The target is a KTSC domain-containing protein from Sphingomonadales: MEPYRDWDNDSGVRAFEISEGQIDIQFKTGAVYRYTSSSVGSINFNQLVDLARAGEGLNSFINRVVRKLYSARLR

The starting binder is an antibody Fv, with heavy and light chains each numbered sequentially: VH: QVKLVESGGGVVQPGRSLRLSCEASGFTSNGNASHWVRQAPGKGLEWVAVIINDGSQIYYADSVKGRFTISRDNSKNTVFMQMDSLRAEDTAVYYCHRRQKIGGIIFSYWGQGTLVTVSS VL: DIQMTQSPSTLSASVGDRVTITCRASQSVSIFLAWYQQKAGKAPKLLIYKASNLASGVPSRFSGSGSETDFTLTISSLQPDDVATYYCQQTYDESLTFGQGTKVEIK

The site combines a loop segment near the target's N terminus, including Arg5, Trp7, Asp8 and Asp10, with a helical patch around Asp50 and Ala54 and the nearby Glu56. The heavy chain mainly meets the loop, while the light chain covers the helix and reaches across to Arg5 and Trp7. Binder residues are labelled heavy or light; other residues belong to the target. All structures and changes in binding described here are predictions, and none is a measurement.

## Heavy Tyr59→Thr

Heavy Tyr59, in CDR-H2, rests against the target's Arg5. The predicted result of Tyr59→Thr is a setback, and the starting design remains the running best. The mutant has no reliable pose to inspect, but a short, branched threonine plausibly cannot replace the broad face of a ring.

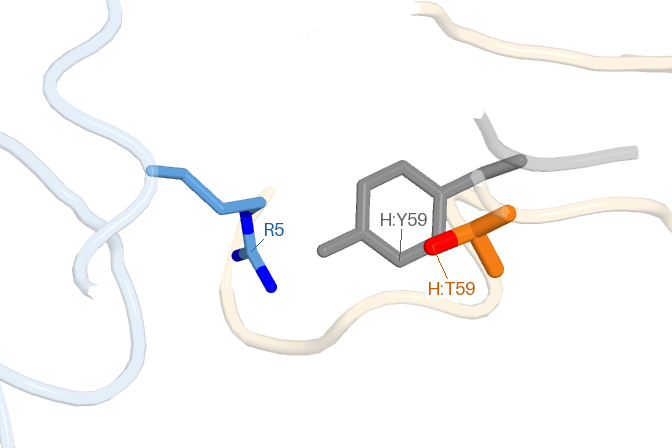
Heavy Tyr59→Thr beside Arg5, with the old side chain gray, the new one orange and target residues blue. Dashes in these pictures mark polar contacts in a single prediction; the discussion ignores those that don't recur across predictions.

## Heavy Asn53→Gln and Arg99→Leu

Heavy Asn53 hydrogen-bonds to the backbone of Arg5, and heavy Arg99, in CDR-H3, forms salt bridges with Asp8 and Glu56. With Asn53→Gln and Arg99→Leu in place, predicted binding falls sharply, and both are dropped. The mutant cannot be placed with confidence. Leucine offers the acids no charge, and glutamine may overreach the backbone, so either edit could be responsible.

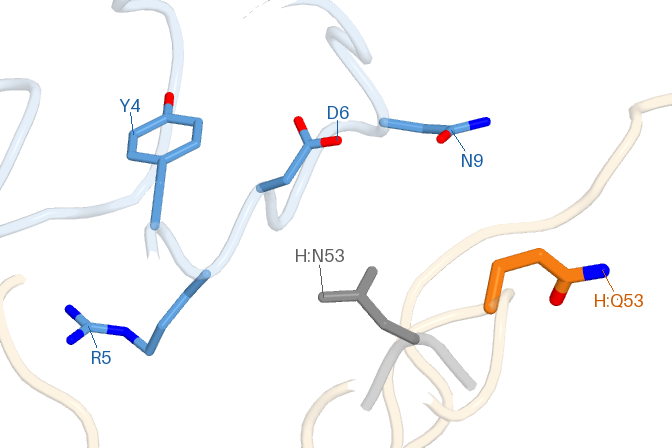
Heavy Asn53→Gln, shown with target Tyr4, Arg5, Asp6 and Asn9.

## Heavy Tyr59→His

Here histidine replaces the heavy-chain tyrosine that lies against Arg5. The Tyr59→His mutant is expected to bind about as well as the running best, which stays unchanged. Histidine only grazes Arg5, so close packing there seems dispensable. Set beside threonine, it suggests that a flat aromatic ring suits the position.

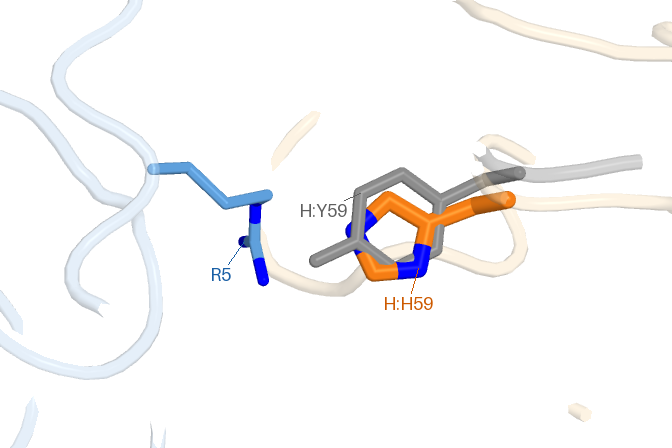
Heavy Tyr59→His, shown with target Arg5.

## Light Glu94→Lys

Light Glu94, in CDR-L3, forms a salt bridge with Arg5. The computed effect of Glu94→Lys on binding is favorable, and the mutant becomes the running best. The lysine makes only glancing contact with Arg5, so the local contacts do not explain the gain. One possibility is that this acid-rich site, with Glu2, Asp8, Asp10, Asp50 and Glu56, prefers a more positive partner.

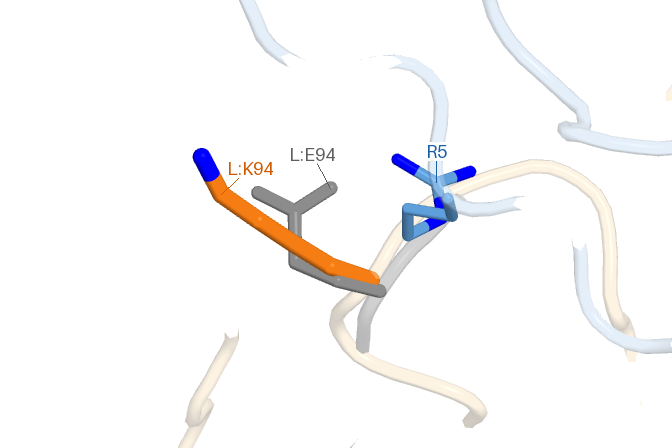
Light Glu94→Lys, shown with target Arg5.

## Heavy Ile52→Val

Heavy Ile52, in CDR-H2, packs against both Arg5 and Trp7. With Ile52→Val, predicted binding moves downward, and isoleucine is retained. Valine, a methylene group smaller, keeps Trp7 but loses Arg5. Heavy Ala33 gains a backbone-to-backbone hydrogen bond with Trp7 and heavy Tyr59 now packs on it, while heavy His35 and light Leu96 lose touch with it. The tryptophan may be seated less well in this rearranged pocket.

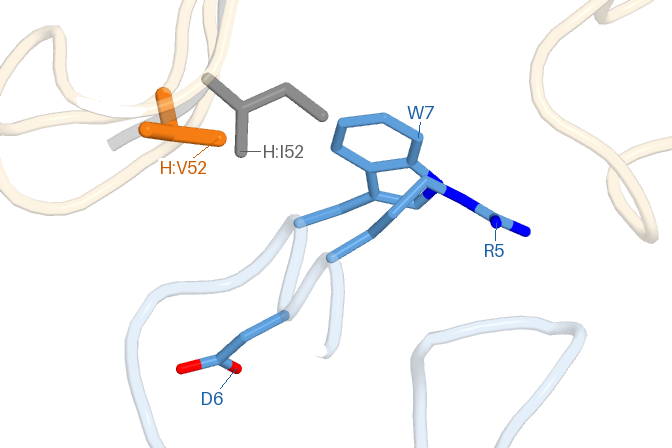
Heavy Ile52→Val, shown with target Arg5, Asp6 and Trp7.

## Heavy Ile52→Phe and light Leu96→Arg

Heavy Ile52 and light Leu96, in CDR-L3, both line the pocket for Trp7, and the isoleucine also meets Arg5. In the prediction, Ile52→Phe with Leu96→Arg is a large setback, and neither is kept. The new residues touch the same partners as the old, so the contacts alone give no explanation. A bulkier ring may crowd the pocket, or a charge may be costly to bury there.

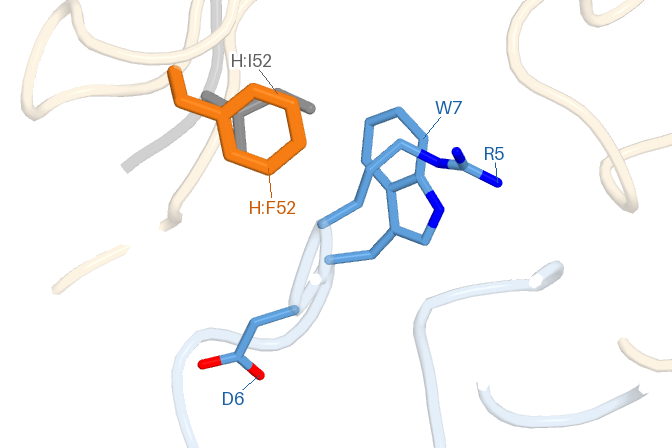
Heavy Ile52→Phe, shown with target Arg5, Asp6 and Trp7.

## Heavy Gly31→Tyr and light Phe32→Ile

Heavy Gly31, in CDR-H1, just brushes Asn9, while light Phe32, in CDR-L1, covers Leu51, Ala54 and Glu56. With Gly31→Tyr and Phe32→Ile in place, modelled binding falls, and the running best stands. The tyrosine still hardly reaches Asn9, and the isoleucine packs only on Ala54. Reduced coverage of the helical patch is a likely cause, although the pairing prevents a firm assignment.

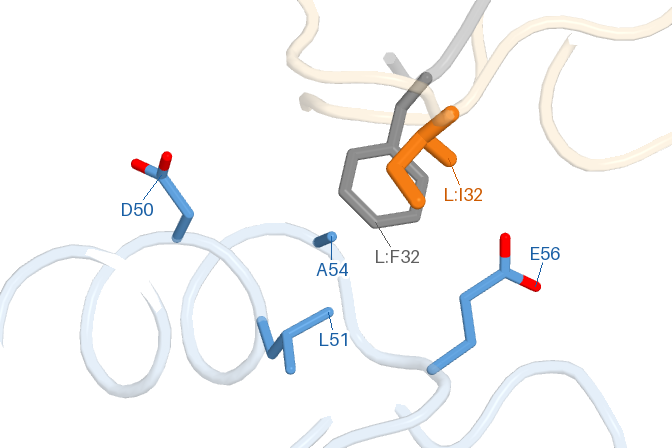
Light Phe32→Ile, shown with target Asp50, Leu51, Ala54 and Glu56.

## Light Phe32→Tyr and Asp93→Val

Light Phe32 lies across Leu51, Ala54 and Glu56, whereas light Asp93, in CDR-L3, has only marginal contact with Arg5. The mutant carrying Phe32→Tyr and Asp93→Val is predicted to bind much worse and is set aside. Its pose is uncertain. The added hydroxyl may fit poorly against the helix, or the branched valine may disturb CDR-L3.

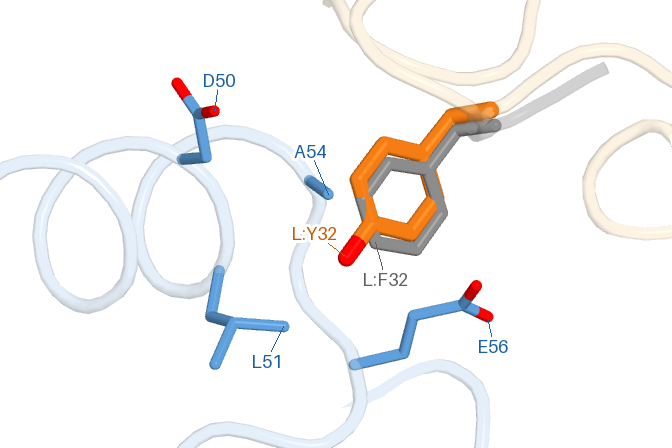
Light Phe32→Tyr, shown with target Asp50, Leu51, Ala54 and Glu56.

## Heavy Asn30→Ser and Tyr59→Arg

Heavy Asn30, in CDR-H1, skims Asn9, and heavy Tyr59 leans on Arg5. The predicted effect of Asn30→Ser with Tyr59→Arg is strongly detrimental, so neither goes forward. No dependable pose emerges. Arginine would replace the ring with a positive charge beside Arg5, which fits the apparent preference for an aromatic residue, but the serine may also contribute.

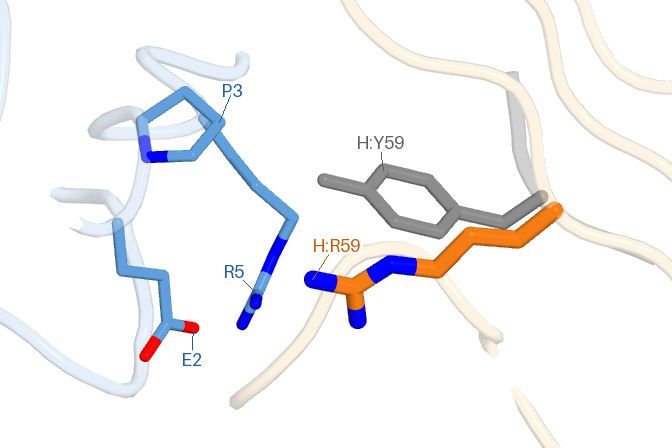
Heavy Tyr59→Arg, superposed on the earlier design's pose, with target Glu2, Pro3 and Arg5.

## Light Tyr92→Leu and Asp93→Val

Light Tyr92, in CDR-L3, hydrogen-bonds to Arg5 through its backbone and to Asp50, and packs against Asp50 and Arg53. Its neighbor, light Asp93, scarcely meets Arg5. For Tyr92→Leu with Asp93→Val, computed binding heads steeply downward, and both are discarded. The model offers no trustworthy placement. Losing the ring may matter, but Asp93→Val has now appeared in both this pair and an earlier unfavorable one, so it is also suspect.

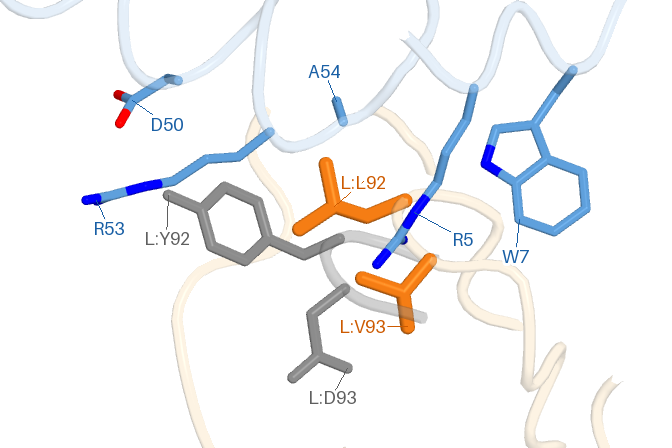
Light Tyr92→Leu and Asp93→Val, shown with target Arg5, Trp7, Asp50, Arg53 and Ala54.

## Light Ser30→Asn

Light Ser30, in CDR-L1, sits against Asp50. The prediction for Ser30→Asn is an improvement, and it joins light Lys94 in the running best. Asparagine keeps the packing and adds hydrogen bonds to Gln47 and Asp50. Its longer side chain ends in an amide that can both donate and accept, which probably lets it engage polar groups that serine cannot reach.

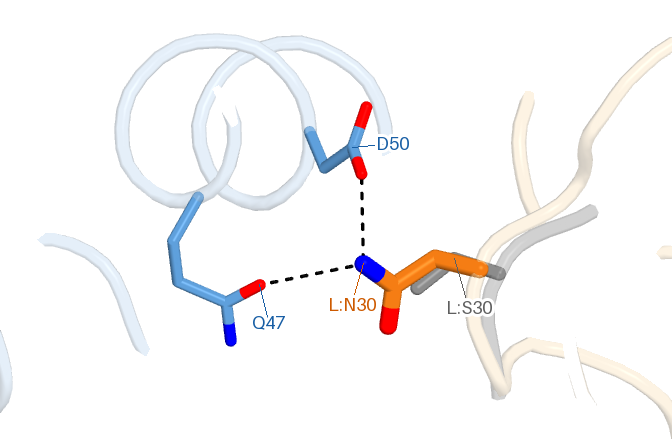
Light Ser30→Asn, shown with target Gln47 and Asp50.

## Light Asp93→Trp

Light Asp93 lies at the fringe of Arg5 and Arg53. With Asp93→Trp in place, predicted binding stays level, and aspartate remains. The tryptophan packs on Arg53 and hydrogen-bonds to Arg5 through its backbone, while light Tyr92 gains contact with Ala54 and light Lys94 pairs with Glu2. However, heavy Arg99 loses its salt bridges to Asp8 and Glu56, and light Asn30 loses its bond to Gln47. The gains and losses appear to cancel.

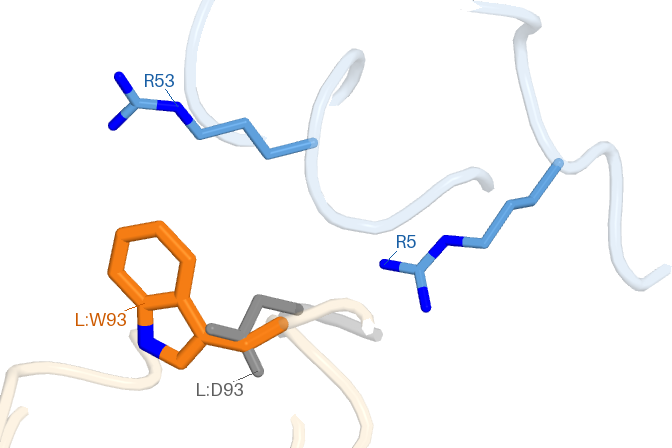
Light Asp93→Trp, shown with target Arg5 and Arg53.

## Light Lys50→Ala

Light Lys50, in CDR-L2, forms a salt bridge with Glu56. The Lys50→Ala mutant is expected to bind far worse, so the lysine stays. Alanine makes no lasting contact with the target. Because this edit stands alone, it supports the inference that a long, positive side chain near Glu56 is valuable.

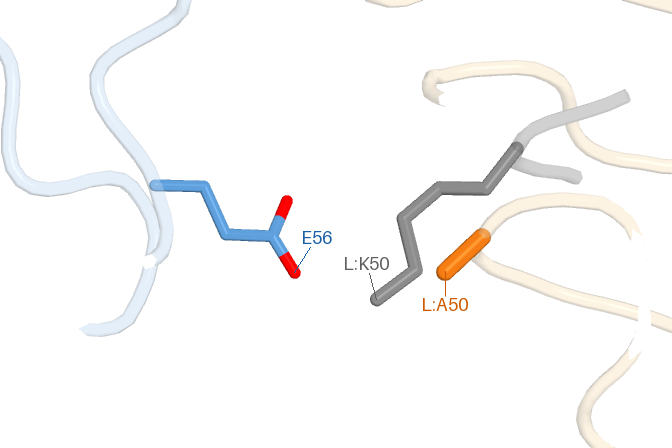
Light Lys50→Ala, shown with target Glu56.

## Heavy Ile52→Thr and light Leu96→Ile

Heavy Ile52 contacts Arg5 and Trp7, and light Leu96 contacts Trp7. The modelled effect of Ile52→Thr with Leu96→Ile is favorable, and both enter the running best. The new isoleucine still packs on Trp7, which the threonine touches only lightly. Heavy Ala33 gains a backbone-to-backbone hydrogen bond with Trp7, and heavy Gln57 now packs on Arg5 and hydrogen-bonds to its backbone. Packing is lost between heavy Asn53 and Asn9, heavy Gln57 and Pro3, and heavy Tyr59 and Arg5.

The target's loop seems to settle differently. Valine at heavy position 52 also brings the Ala33 bond yet fares worse, so neither that bond nor smaller size is a sufficient explanation. Threonine's polarity, the reshaped light-chain side of the pocket, or both may be responsible.

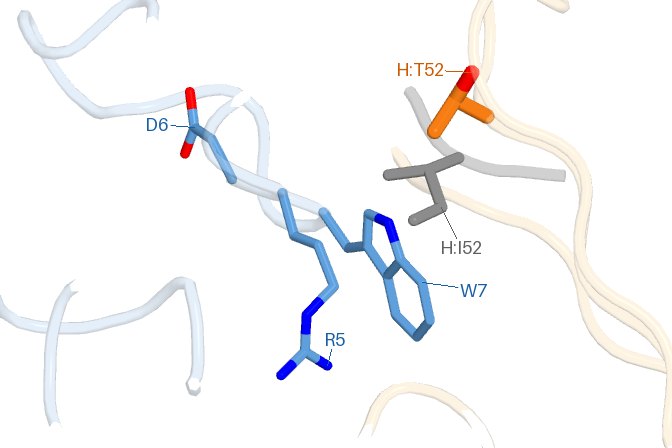
Heavy Ile52→Thr, shown with target Arg5, Asp6 and Trp7.

## Light Tyr92→Arg

In the running best, light Tyr92 packs on Asp50 and Ala54, with hydrogen bonds to Asp50 and, from its backbone, to Arg5. Under Tyr92→Arg, predicted binding turns sharply downward, and the edit is dropped. Arginine keeps the backbone bond and forms a salt bridge with Asp50, but gives up the ring's packing and comes close to the like-charged Arg53. Heavy Gln57 and light Lys94 also lose contacts with Trp7. The new ion pair apparently cannot pay for the repulsion and lost fit.

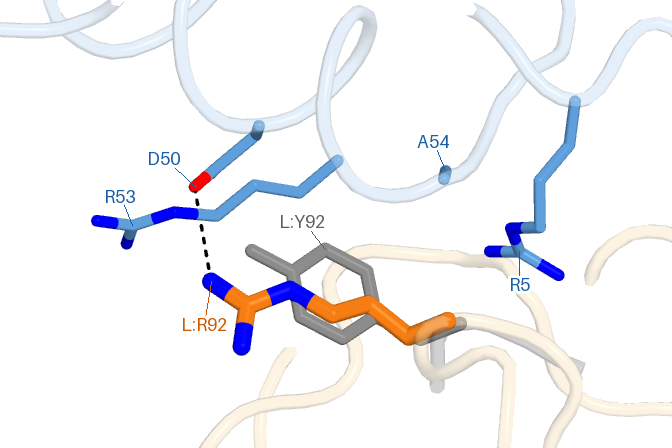
Light Tyr92→Arg, shown with target Arg5, Asp50, Arg53 and Ala54.

## Heavy Gly103→Arg and light Tyr92→Phe

Heavy Gly103, in CDR-H3, has no persistent target contact, while light Tyr92 lies on Asp50 and Ala54 and hydrogen-bonds to Asp50 and Arg5. Together, Gly103→Arg and Tyr92→Phe give a predicted improvement and form the new running best. Phenylalanine retains the packing and the backbone bond to Arg5 but loses the bond to Asp50, suggesting that the ring matters more than the hydroxyl. The arginine finds no stable partner, though its charge might help at a distance. The contacts do not reveal which edit brings the gain.

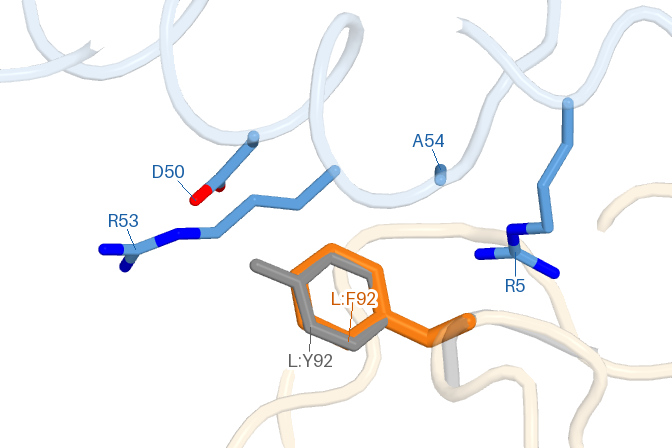
Light Tyr92→Phe, shown with target Arg5, Asp50, Arg53 and Ala54.

## The resulting design

The best design overall carries heavy Ile52→Thr and Gly103→Arg with light Ser30→Asn, Tyr92→Phe, Glu94→Lys and Leu96→Ile. It is predicted to bind far better than the start, and its interface is modelled with confidence.

Its sequence is: VH: QVKLVESGGGVVQPGRSLRLSCEASGFTSNGNASHWVRQAPGKGLEWVAVITNDGSQIYYADSVKGRFTISRDNSKNTVFMQMDSLRAEDTAVYYCHRRQKIRGIIFSYWGQGTLVTVSS VL: DIQMTQSPSTLSASVGDRVTITCRASQSVNIFLAWYQQKAGKAPKLLIYKASNLASGVPSRFSGSGSETDFTLTISSLQPDDVATYYCQQTFDKSITFGQGTKVEIK

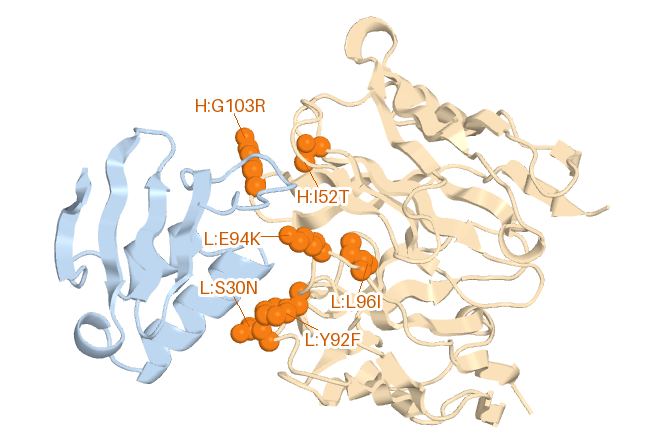
The whole final complex, with the target pale blue, the binder pale orange and side chains that differ from the start as orange spheres.

## What the target wants

The predictions favor an uncharged pocket for Trp7, formed here by heavy Ala33, His35, Val50, Thr52 and Tyr59, with a ring preferred at heavy position 59. Heavy Thr52 is supported only in combination with light Ile96. Hydrogen bonds from heavy Ala33 and Gln57 and the backbones of light Thr91 and Phe92 hold the target's loop.

Positive side chains are favored opposite the acids: heavy Arg99 at Asp8 and Glu56, heavy Lys101 at Asp8 and Asp10, and light Lys94, which ends up paired with Glu2 and packed on Arg5 and Trp7. Light Lys50 is also worth keeping, although its bridge to Glu56 is not evident in the final model. On the helix, the predictions favor aromatic rings at light positions 32 and 92 and an amide at light position 30 for Gln47 and Asp50.

They disfavor alanine at light position 50, arginine at light position 92 beside Arg53, threonine at heavy position 59, and valine alone at heavy position 52. On the weaker evidence of paired edits, they also argue against adding bulk and charge to the Trp7 pocket, replacing heavy Arg99 or light Phe32, and placing valine at light position 93.